Edits to a minibinder against a Desulfurispirillum indicum thioesterase

A tyrosine at the end of a strand marks the site on the target, a thioesterase superfamily protein from Desulfurispirillum indicum. Beside it lie charged side chains and a neighbouring helix. The binder is a 74-residue miniprotein. All structures and binding changes here come from computational prediction, and none is measured.

Target sequence: MPSSTFSIILTVRDYECDFQGIVNNAVYMNYLEHARHEFVKSRGLDVVKLAQENINLVLVKAEIEYRASLRSGDTFRVSVHMEPISRVRFLFVQQIHRQSDGKLIIDACMTGASIDEYGKPKAFDEITALLVRDSCQPDPEA

Starting binder: SREIRVSHRNYESADLSGIPERFVPAIRRQLEHYAKQGYDAVVTEKREDGRIYYELTFRNSNGQIIIIRLYDPQ

Computed backbone of the complex, before any changes:
């Protein structure tokens, strides 16, 4: 597992599937969102507390490629990588891989925007801080 | 080149008769899911390495965009 990319491991639950045991396509958006929330928590922030401070990161565009399907009981990994697009727009690059064989299930690019309480784009240091301090930074020599 | 335009108000009436049967259930589920959230859709047939896939572009009144690309179903 690459040490530079945040990820979580989940297992498909039966209620997420149709009666043939195939995960409903809409459920994959929930997996992707959950992983983004876990990413934010891993950096010491909480989306609920950010919202209470009128700091919101809203999804403005999603591009999602459904390459394969998950089935009931599959274990899978959801990755999150965040990049700046501008001072107020950020790209989340996410993938879902099945653990048993490593097959790519979902390839996704999510564009988020930071907005204030009035819905207007605004830069926030709290959001920008998510881009810094990757745990995979090289060991400092000094 | 053919686009199928689907209003969130009548998504159930979308004419998918020209789409291979293996794609239809997934397309209908996506159309329904996002229509209930107020998204109008455009369904477009596309190709990657000679293989057909379907691109669903969803737009709502708030300017939010969701693009779904459906490759071979399992």
């Amino acid at each position: 597992m690459p040490s530079s990319t945040f990820s979580i491991i989940l297992t498909v639950r039966d209620y997420e599937c149709d009666f043939q045991g195939i995960v409903n396509n809409a459920v994959y958006m929930n997996y992707l969102e959950h992983a983004r929330h876990e990413f934010v928590k891993s950096r010491g922030l909480d989306v609920v507390k950010l919202a209470q401070e009128n700091i919101n990161l809203v999804l403005v565009k999603a591009e999602i490629e459904y390459r394969a399907s998950l089935r009931s009981g599959d274990t899978f990994r959801v990755s999150v990588h965040m990049e700046p697009i501008s001072r107020v727009r950020f790209l989340f690059v996410q993938q879902i891989h099945r653990q048993s064989d490593g097959k790519l299930i979902i390839d996704a690019c999510m564009t988020g925007a930071s907005i204030d309480e009035y819905g207007k784009p605004k830069a926030f240091d709290e959001i920008t801080a998510l881009l810094v301090r990757d745990s995979c930074q090289p060991d400092p020599e000094a | 080149s053919r686009e199928i335009r689907v209003s969130h108000r009548n998504y159930e009436s979308a004419d998918l008769s020209g789409i291979p049967e293996r794609f239809v259930p997934a397309i209908r589920r996506q159309l329904e899911h996002y229509a209930k959230q107020g998204y109008d859709a455009v369904v477009t047939e596309k190709r990657e390495d000679g293989r057909i896939y379907y691109e669903l572009t969803f737009r709502n009144s708030n300017g939010q965009i969701i693009i779904i690309r459906l490759y071979d179903p399992q």

The binder's fourth strand pairs with target residues V60 to Y66 through backbone hydrogen bonds. Binder I68, L70 and Y71 gather around the target tyrosine, Y66. Binder R69 forms salt bridges with target E63 and E65, binder E48 pairs with target R67, and H33 in the binder's first helix rests on target A26. Each round edits the parent sequence, meaning the best design so far, and is compared with it.

Round 1. R to P at position 69 is predicted to make the binder hold the target less well. The arginine supplies both salt bridges and backbone hydrogen bonds to target I64 and Y66. Proline has neither a charge nor a backbone NH, which probably disrupts the pairing. The binder adopts a different pose, with the proline against target S4 and T5. The parent stays.

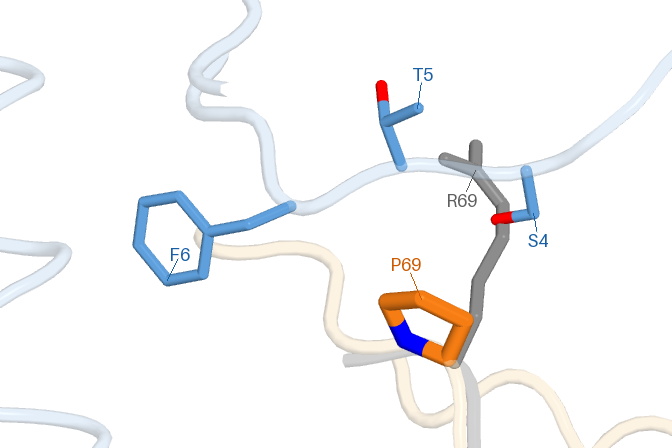
R to P at position 69 near target S4, T5 and F6, with the old binder laid onto the new pose, the old side chain gray, the new one orange and target residues blue. These views use one predicted model apiece and draw its polar contacts as dashes; the text goes by what most predictions agree on, which may be fewer bonds.

Round 2. The sequence containing I to V at position 65, R to I at position 69 and L to K at position 70 is predicted to bind far more loosely. No reliable pose emerges. Together these strand edits shorten the side chain on target K61, remove the charge facing E63 and E65, and put a charge where leucine meets Y66. Their shares cannot be separated, and all are dropped.

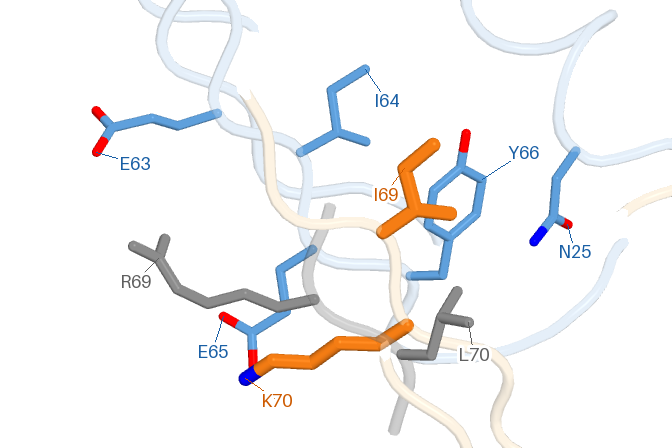
R to I at position 69 and L to K at position 70, with target N25 and E63 to Y66.

Round 3. Against the target, I to G at position 65 makes for a much worse predicted binder. The isoleucine lies against target K61 while its backbone bonds to V60 and A62. With glycine, the model cannot place the binder with confidence. A flexible residue without a side chain plausibly costs both packing and strand stability, and isoleucine is retained.

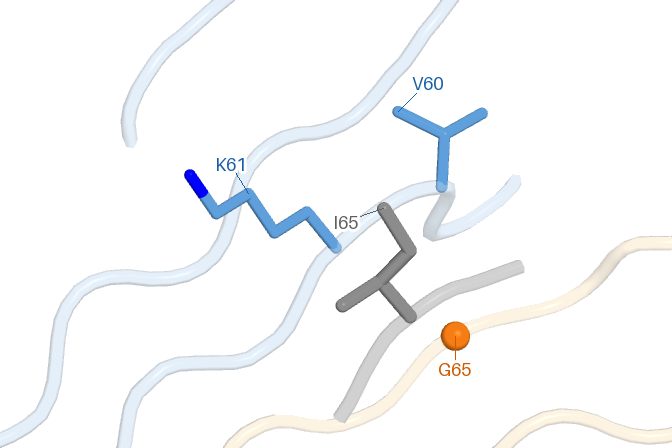
I to G at position 65, with target V60 and K61.

Round 4. Under R to H at position 69, predicted affinity goes down sharply. Histidine preserves the backbone pairing and hydrogen bonds to target E65, but the salt bridges disappear, and binder I68 loses contact with target I64. A short, mostly neutral ring seems a poor partner for these glutamates. Arginine stays.

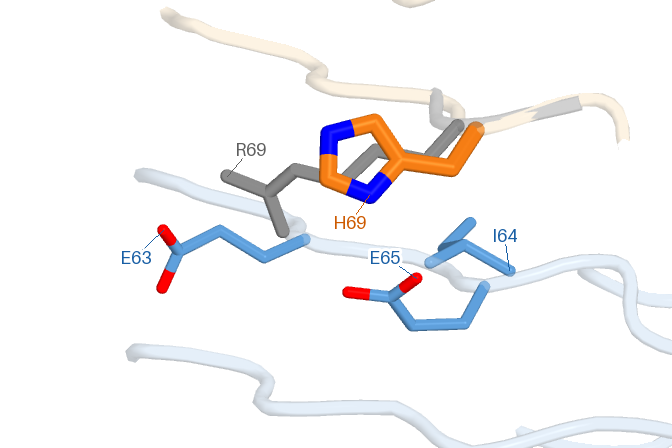
R to H at position 69, with target E63, I64 and E65.

Round 5. Y to E at position 34, L to V at position 70 and Y to K at position 71 together make the binder much weaker in the model. In the parent, binder Y34 grazes target M29, L70 meets Y66, and Y71, in the loop after the strand, covers E65 to R67. The variant has no dependable pose and is discarded. Trading aromatic rings for charges may contribute, but no edit is isolated.

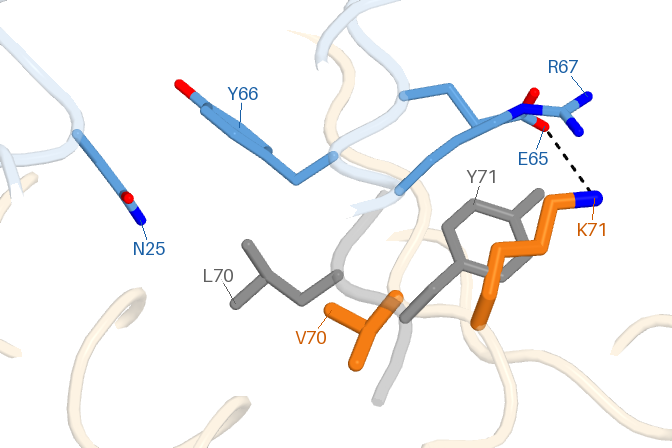
Y to K at position 71 and L to V at position 70, with target N25, E65, Y66 and R67.

Round 6. The sequence containing Y to F at position 34, Y to H at position 71 and P to Q at position 73 is predicted to bind more tightly. Binder F34 settles against the nonpolar target M29. H71 keeps the tyrosine's contacts and adds a hydrogen bond to target E65. Q73 reaches target A68 and hydrogen bonds to S69, where proline has no stable contact. Binder Q30 also gains contact with target N25 and a hydrogen bond to Y66. Any of these could contribute, and all three edits enter the parent sequence.

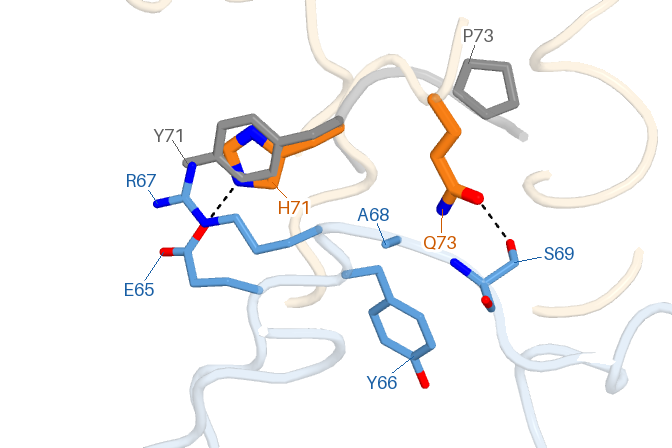
Y to H at position 71 and P to Q at position 73, with target E65 to S69.

Round 7. R to T at position 29, E to W at position 48 and R to F at position 69 make for a far worse predicted binder. In the helix, threonine gives up the contact with target N24 and only brushes N25 and A26. Tryptophan loses the salt bridge to target R67, and phenylalanine keeps the strand pairing without the bridges to E63 and E65. Lost charge pairing is a likely cause, despite a new bond from binder Q30 to the target N25 backbone. The set is rejected.

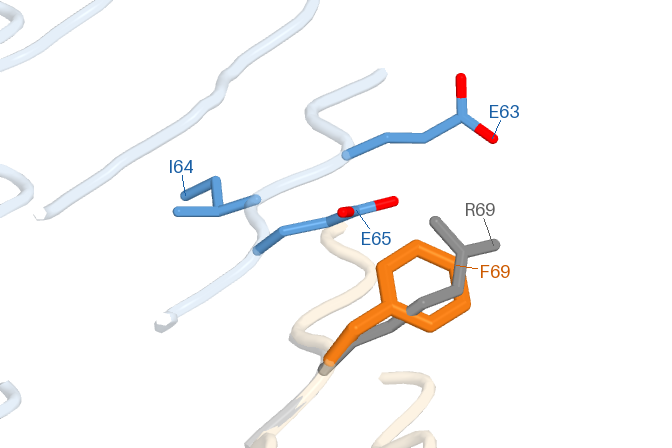
R to F at position 69, with target E63, I64 and E65.

Round 8. Under F to W at position 34, predicted affinity holds about steady. The larger ring sits on target M29 as phenylalanine does, while binder I66 loses contact with target A62. The methionine appears to accept either ring, and the parent keeps phenylalanine.

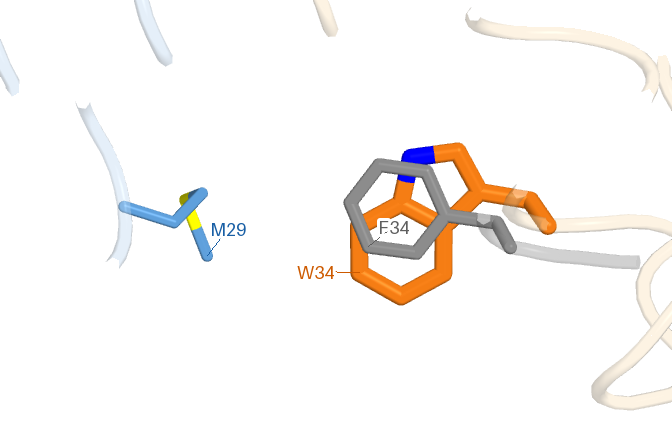
F to W at position 34, with target M29.

Round 9. L to V at position 70 is predicted to make the binder much worse. Leucine packs against target Y66, whereas the shorter valine scarcely reaches it. Nonpolar character alone is apparently insufficient without the length to meet the ring. This edit could by itself account for the loss in round 5, and leucine remains.

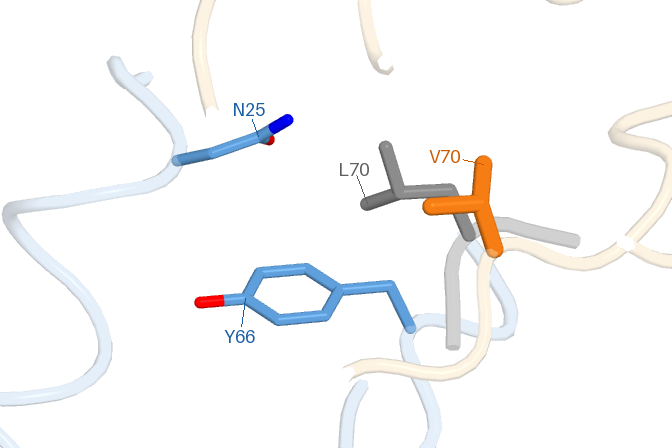
L to V at position 70, with target N25 and Y66.

Round 10. The sequence containing H to E at position 71 binds far more loosely in the prediction. Histidine lies across target E65, Y66 and R67 and hydrogen bonds to E65. The glutamate variant yields no trustworthy pose, possibly because it removes the ring and brings a negative charge beside E65. Histidine is kept.

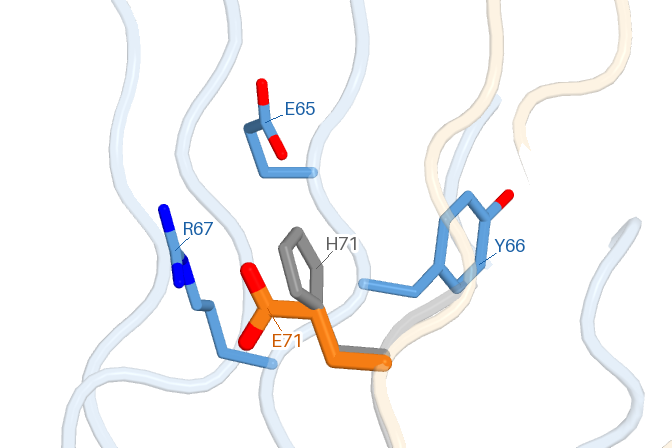
H to E at position 71 near target E65, Y66 and R67, with the variant laid onto the earlier design's pose.

Round 11. Against the target, I to L at position 67 makes for a much weaker modelled binder. Both residues bond to the backbone of target A62 and I64 and pack against E63, so the contacts do not explain the loss. Isoleucine's branch near the backbone generally favors strands, which may matter here. The edit is dropped.

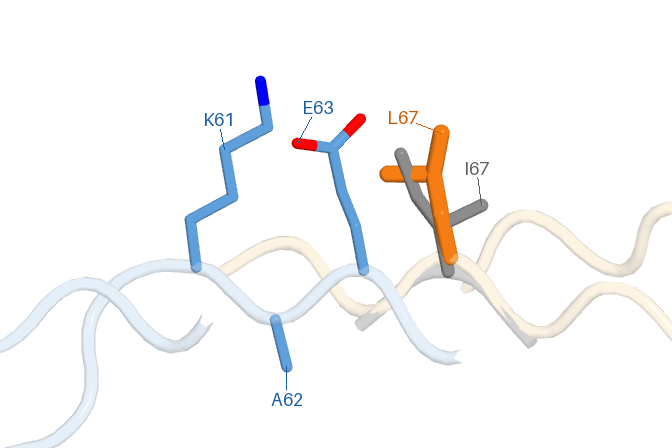
I to L at position 67, with target K61, A62 and E63.

Round 12. Under R to E at position 29, predicted affinity goes up. Arginine only rests against target N24. Glutamate touches N24 and N25 and hydrogen bonds to the backbone of N25 and A26. These residues begin a target helix, where free backbone NH groups suit an acceptor such as a carboxylate, which probably explains the gain. E29 joins the parent sequence.

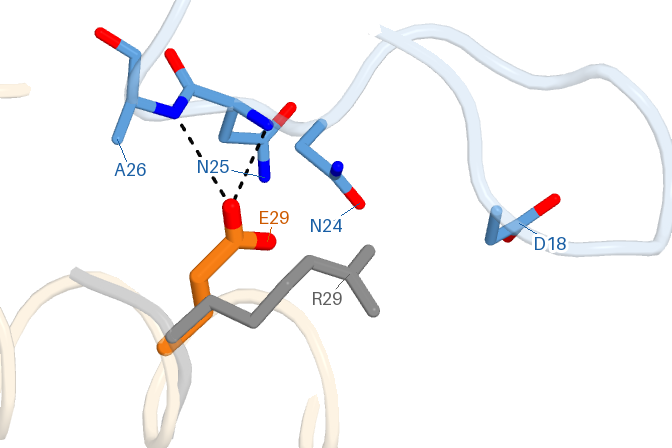
R to E at position 29, with target D18, N24, N25 and A26.

Round 13. I to H at position 67 leaves the binder far weaker in the model. Histidine maintains the strand pairing and touches target K61 as well as E63. However, binder I65 loses its contact with K61, and the salt bridges from binder E48 to target R67 and binder R69 to target E63 vanish. The ring seems to unsettle its neighbours, and isoleucine stays.

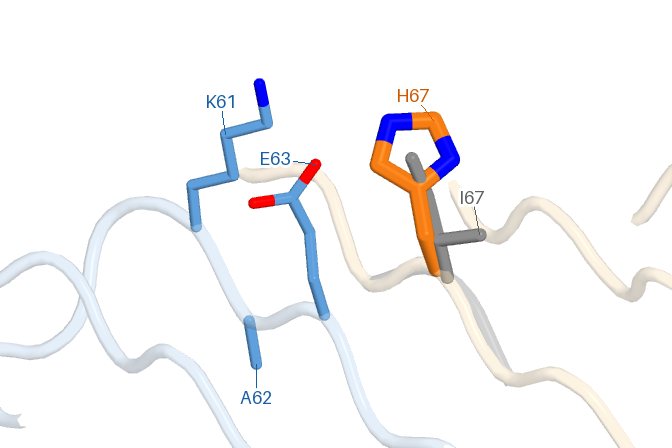
I to H at position 67, with target K61, A62 and E63.

Round 14. The sequence containing Q to M at position 73 is predicted to bind about as tightly as the parent. Methionine gives up the hydrogen bonds to target S69, still lies on R67 and A68, and adds contact with Y66. Extra packing may offset the lost polar bonds. Glutamine is retained.

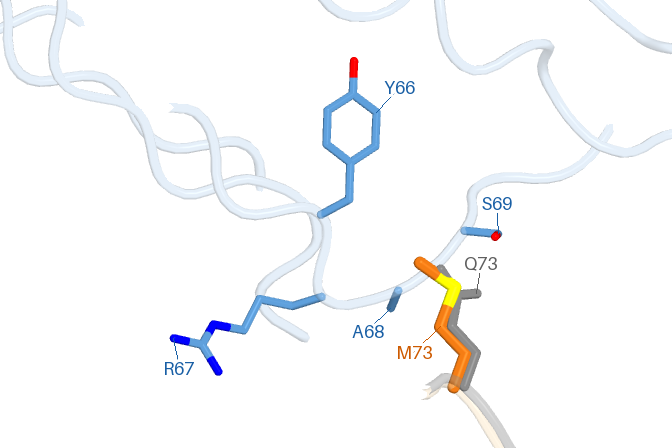
Q to M at position 73, with target Y66 to S69.

Round 15. E to N at position 48, I to H at position 67 and R to E at position 69 make for a much worse predicted binder, with no convincing pose. Asparagine removes the charge paired with target R67, and glutamate would face the like charges of E63 and E65. Since the histidine alone is very costly in round 13, the cost of the other edits is unknown. None is carried forward.

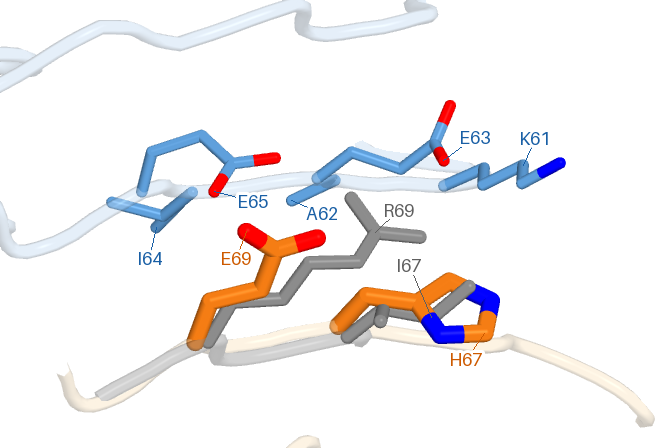
I to H at position 67 and R to E at position 69 near target K61 to E65, with the variant laid onto the earlier design's pose.

Round 16. Under R to K at position 69, computed affinity goes down. Lysine keeps the salt bridges to target E63 and E65 and the backbone pairing, so no lost contact accounts for the drop. Arginine's broader charged group may span the glutamates better, and it remains in place.

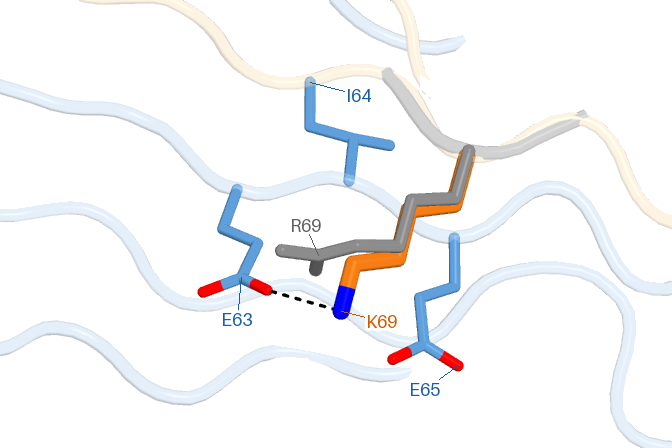
R to K at position 69, with target E63, I64 and E65.

Round 17. I to Y at position 66 makes little difference to predicted binding. The tyrosine keeps this strand position's contact with target A62 and extends to M29. There appears to be room for a ring but no clear reward, and the parent is unchanged.

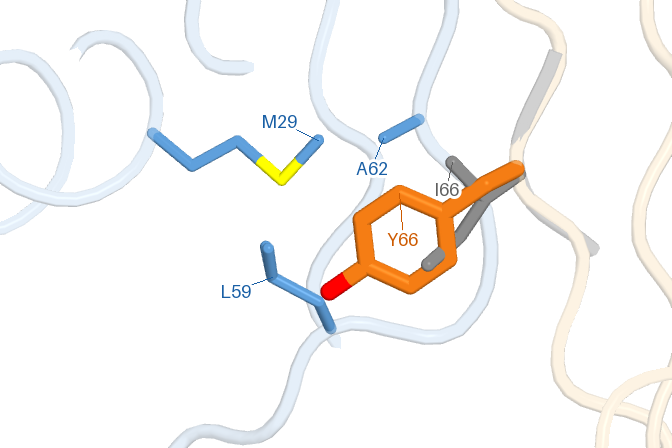
I to Y at position 66, with target M29, L59 and A62.

Round 18. The sequence containing I to A at position 68 is predicted to bind more tightly. Isoleucine touches target I64 and Y66, while alanine touches only Y66. The contacts offer no direct explanation, although a smaller side chain may let the paired strands fit together more easily. Alanine is carried forward.

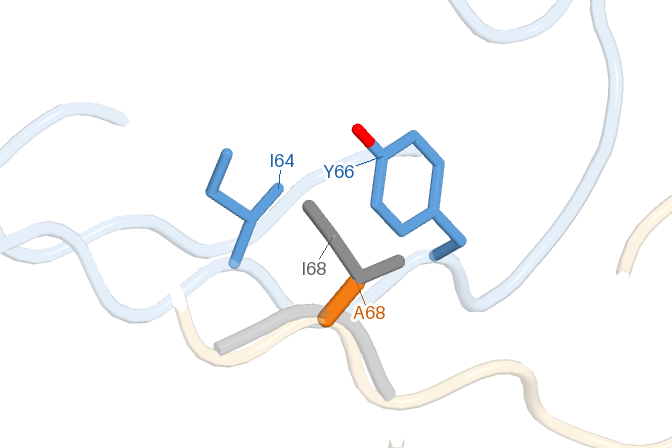
I to A at position 68, with target I64 and Y66.

Round 19. E to Q at position 29, T to V at position 57 and Q to A at position 73 make for an essentially unchanged predicted binder. Binder Q29 keeps the contacts with target N24 and N25, including the backbone hydrogen bond, so a neutral acceptor may suffice. Position 57, in the third strand, makes no lasting target contact with either residue. Alanine at 73 loses the bond to target S69 and only skims R67 and A68, while binder A26 and Q30 gain contacts with target N25. Gains and losses may cancel, and the parent stands.

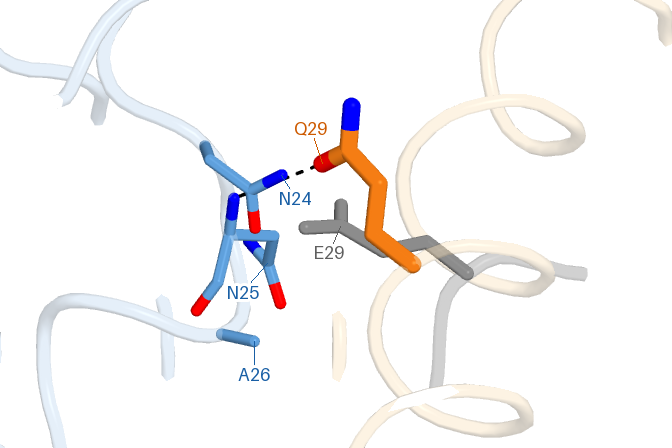
E to Q at position 29, with target N24, N25 and A26.

The best design is the sequence from round 18, which carries E29, F34, A68, H71 and Q73. It is predicted to bind far better than the starting binder, and its modelled interface is confident.

Final binder: SREIRVSHRNYESADLSGIPERFVPAIREQLEHFAKQGYDAVVTEKREDGRIYYELTFRNSNGQIIIARLHDQQ

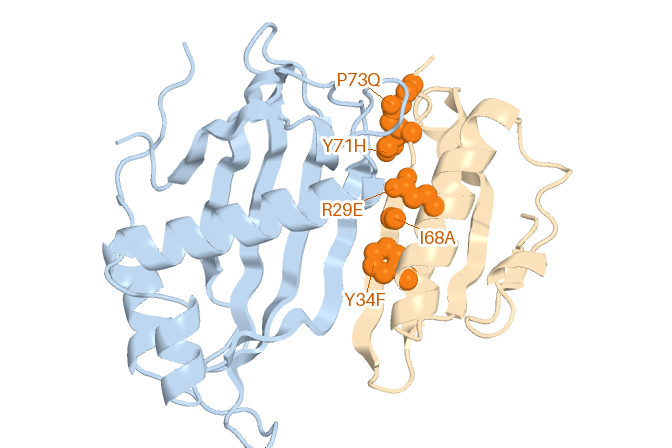
The whole final complex, with the target pale blue, the binder pale orange and side chains that differ from the start as orange spheres.

The predictions favor a binder that pairs a strand with target V60 to Y66 and fits its side chains closely to that edge. On the binder, they favor isoleucine at 65 and 67, a small alanine at 68, arginine at 69 facing target E63 and E65, and leucine at 70 reaching target Y66. A ring at 71 suits target E65 to R67, with histidine also offering a hydrogen bond. Glutamate at 48 pairs with target R67, although its contribution is never isolated.

From the binder's helix, the predictions favor a hydrogen bond acceptor at 29 for the backbone around target N25, and accept phenylalanine or tryptophan at 34 against target M29. Positions 66 and 73 appear more tolerant. They disfavor glycine at 65, leucine or histidine at 67, a shortened side chain at 70, a negative charge at 71, and every tested replacement for arginine at 69, including lysine.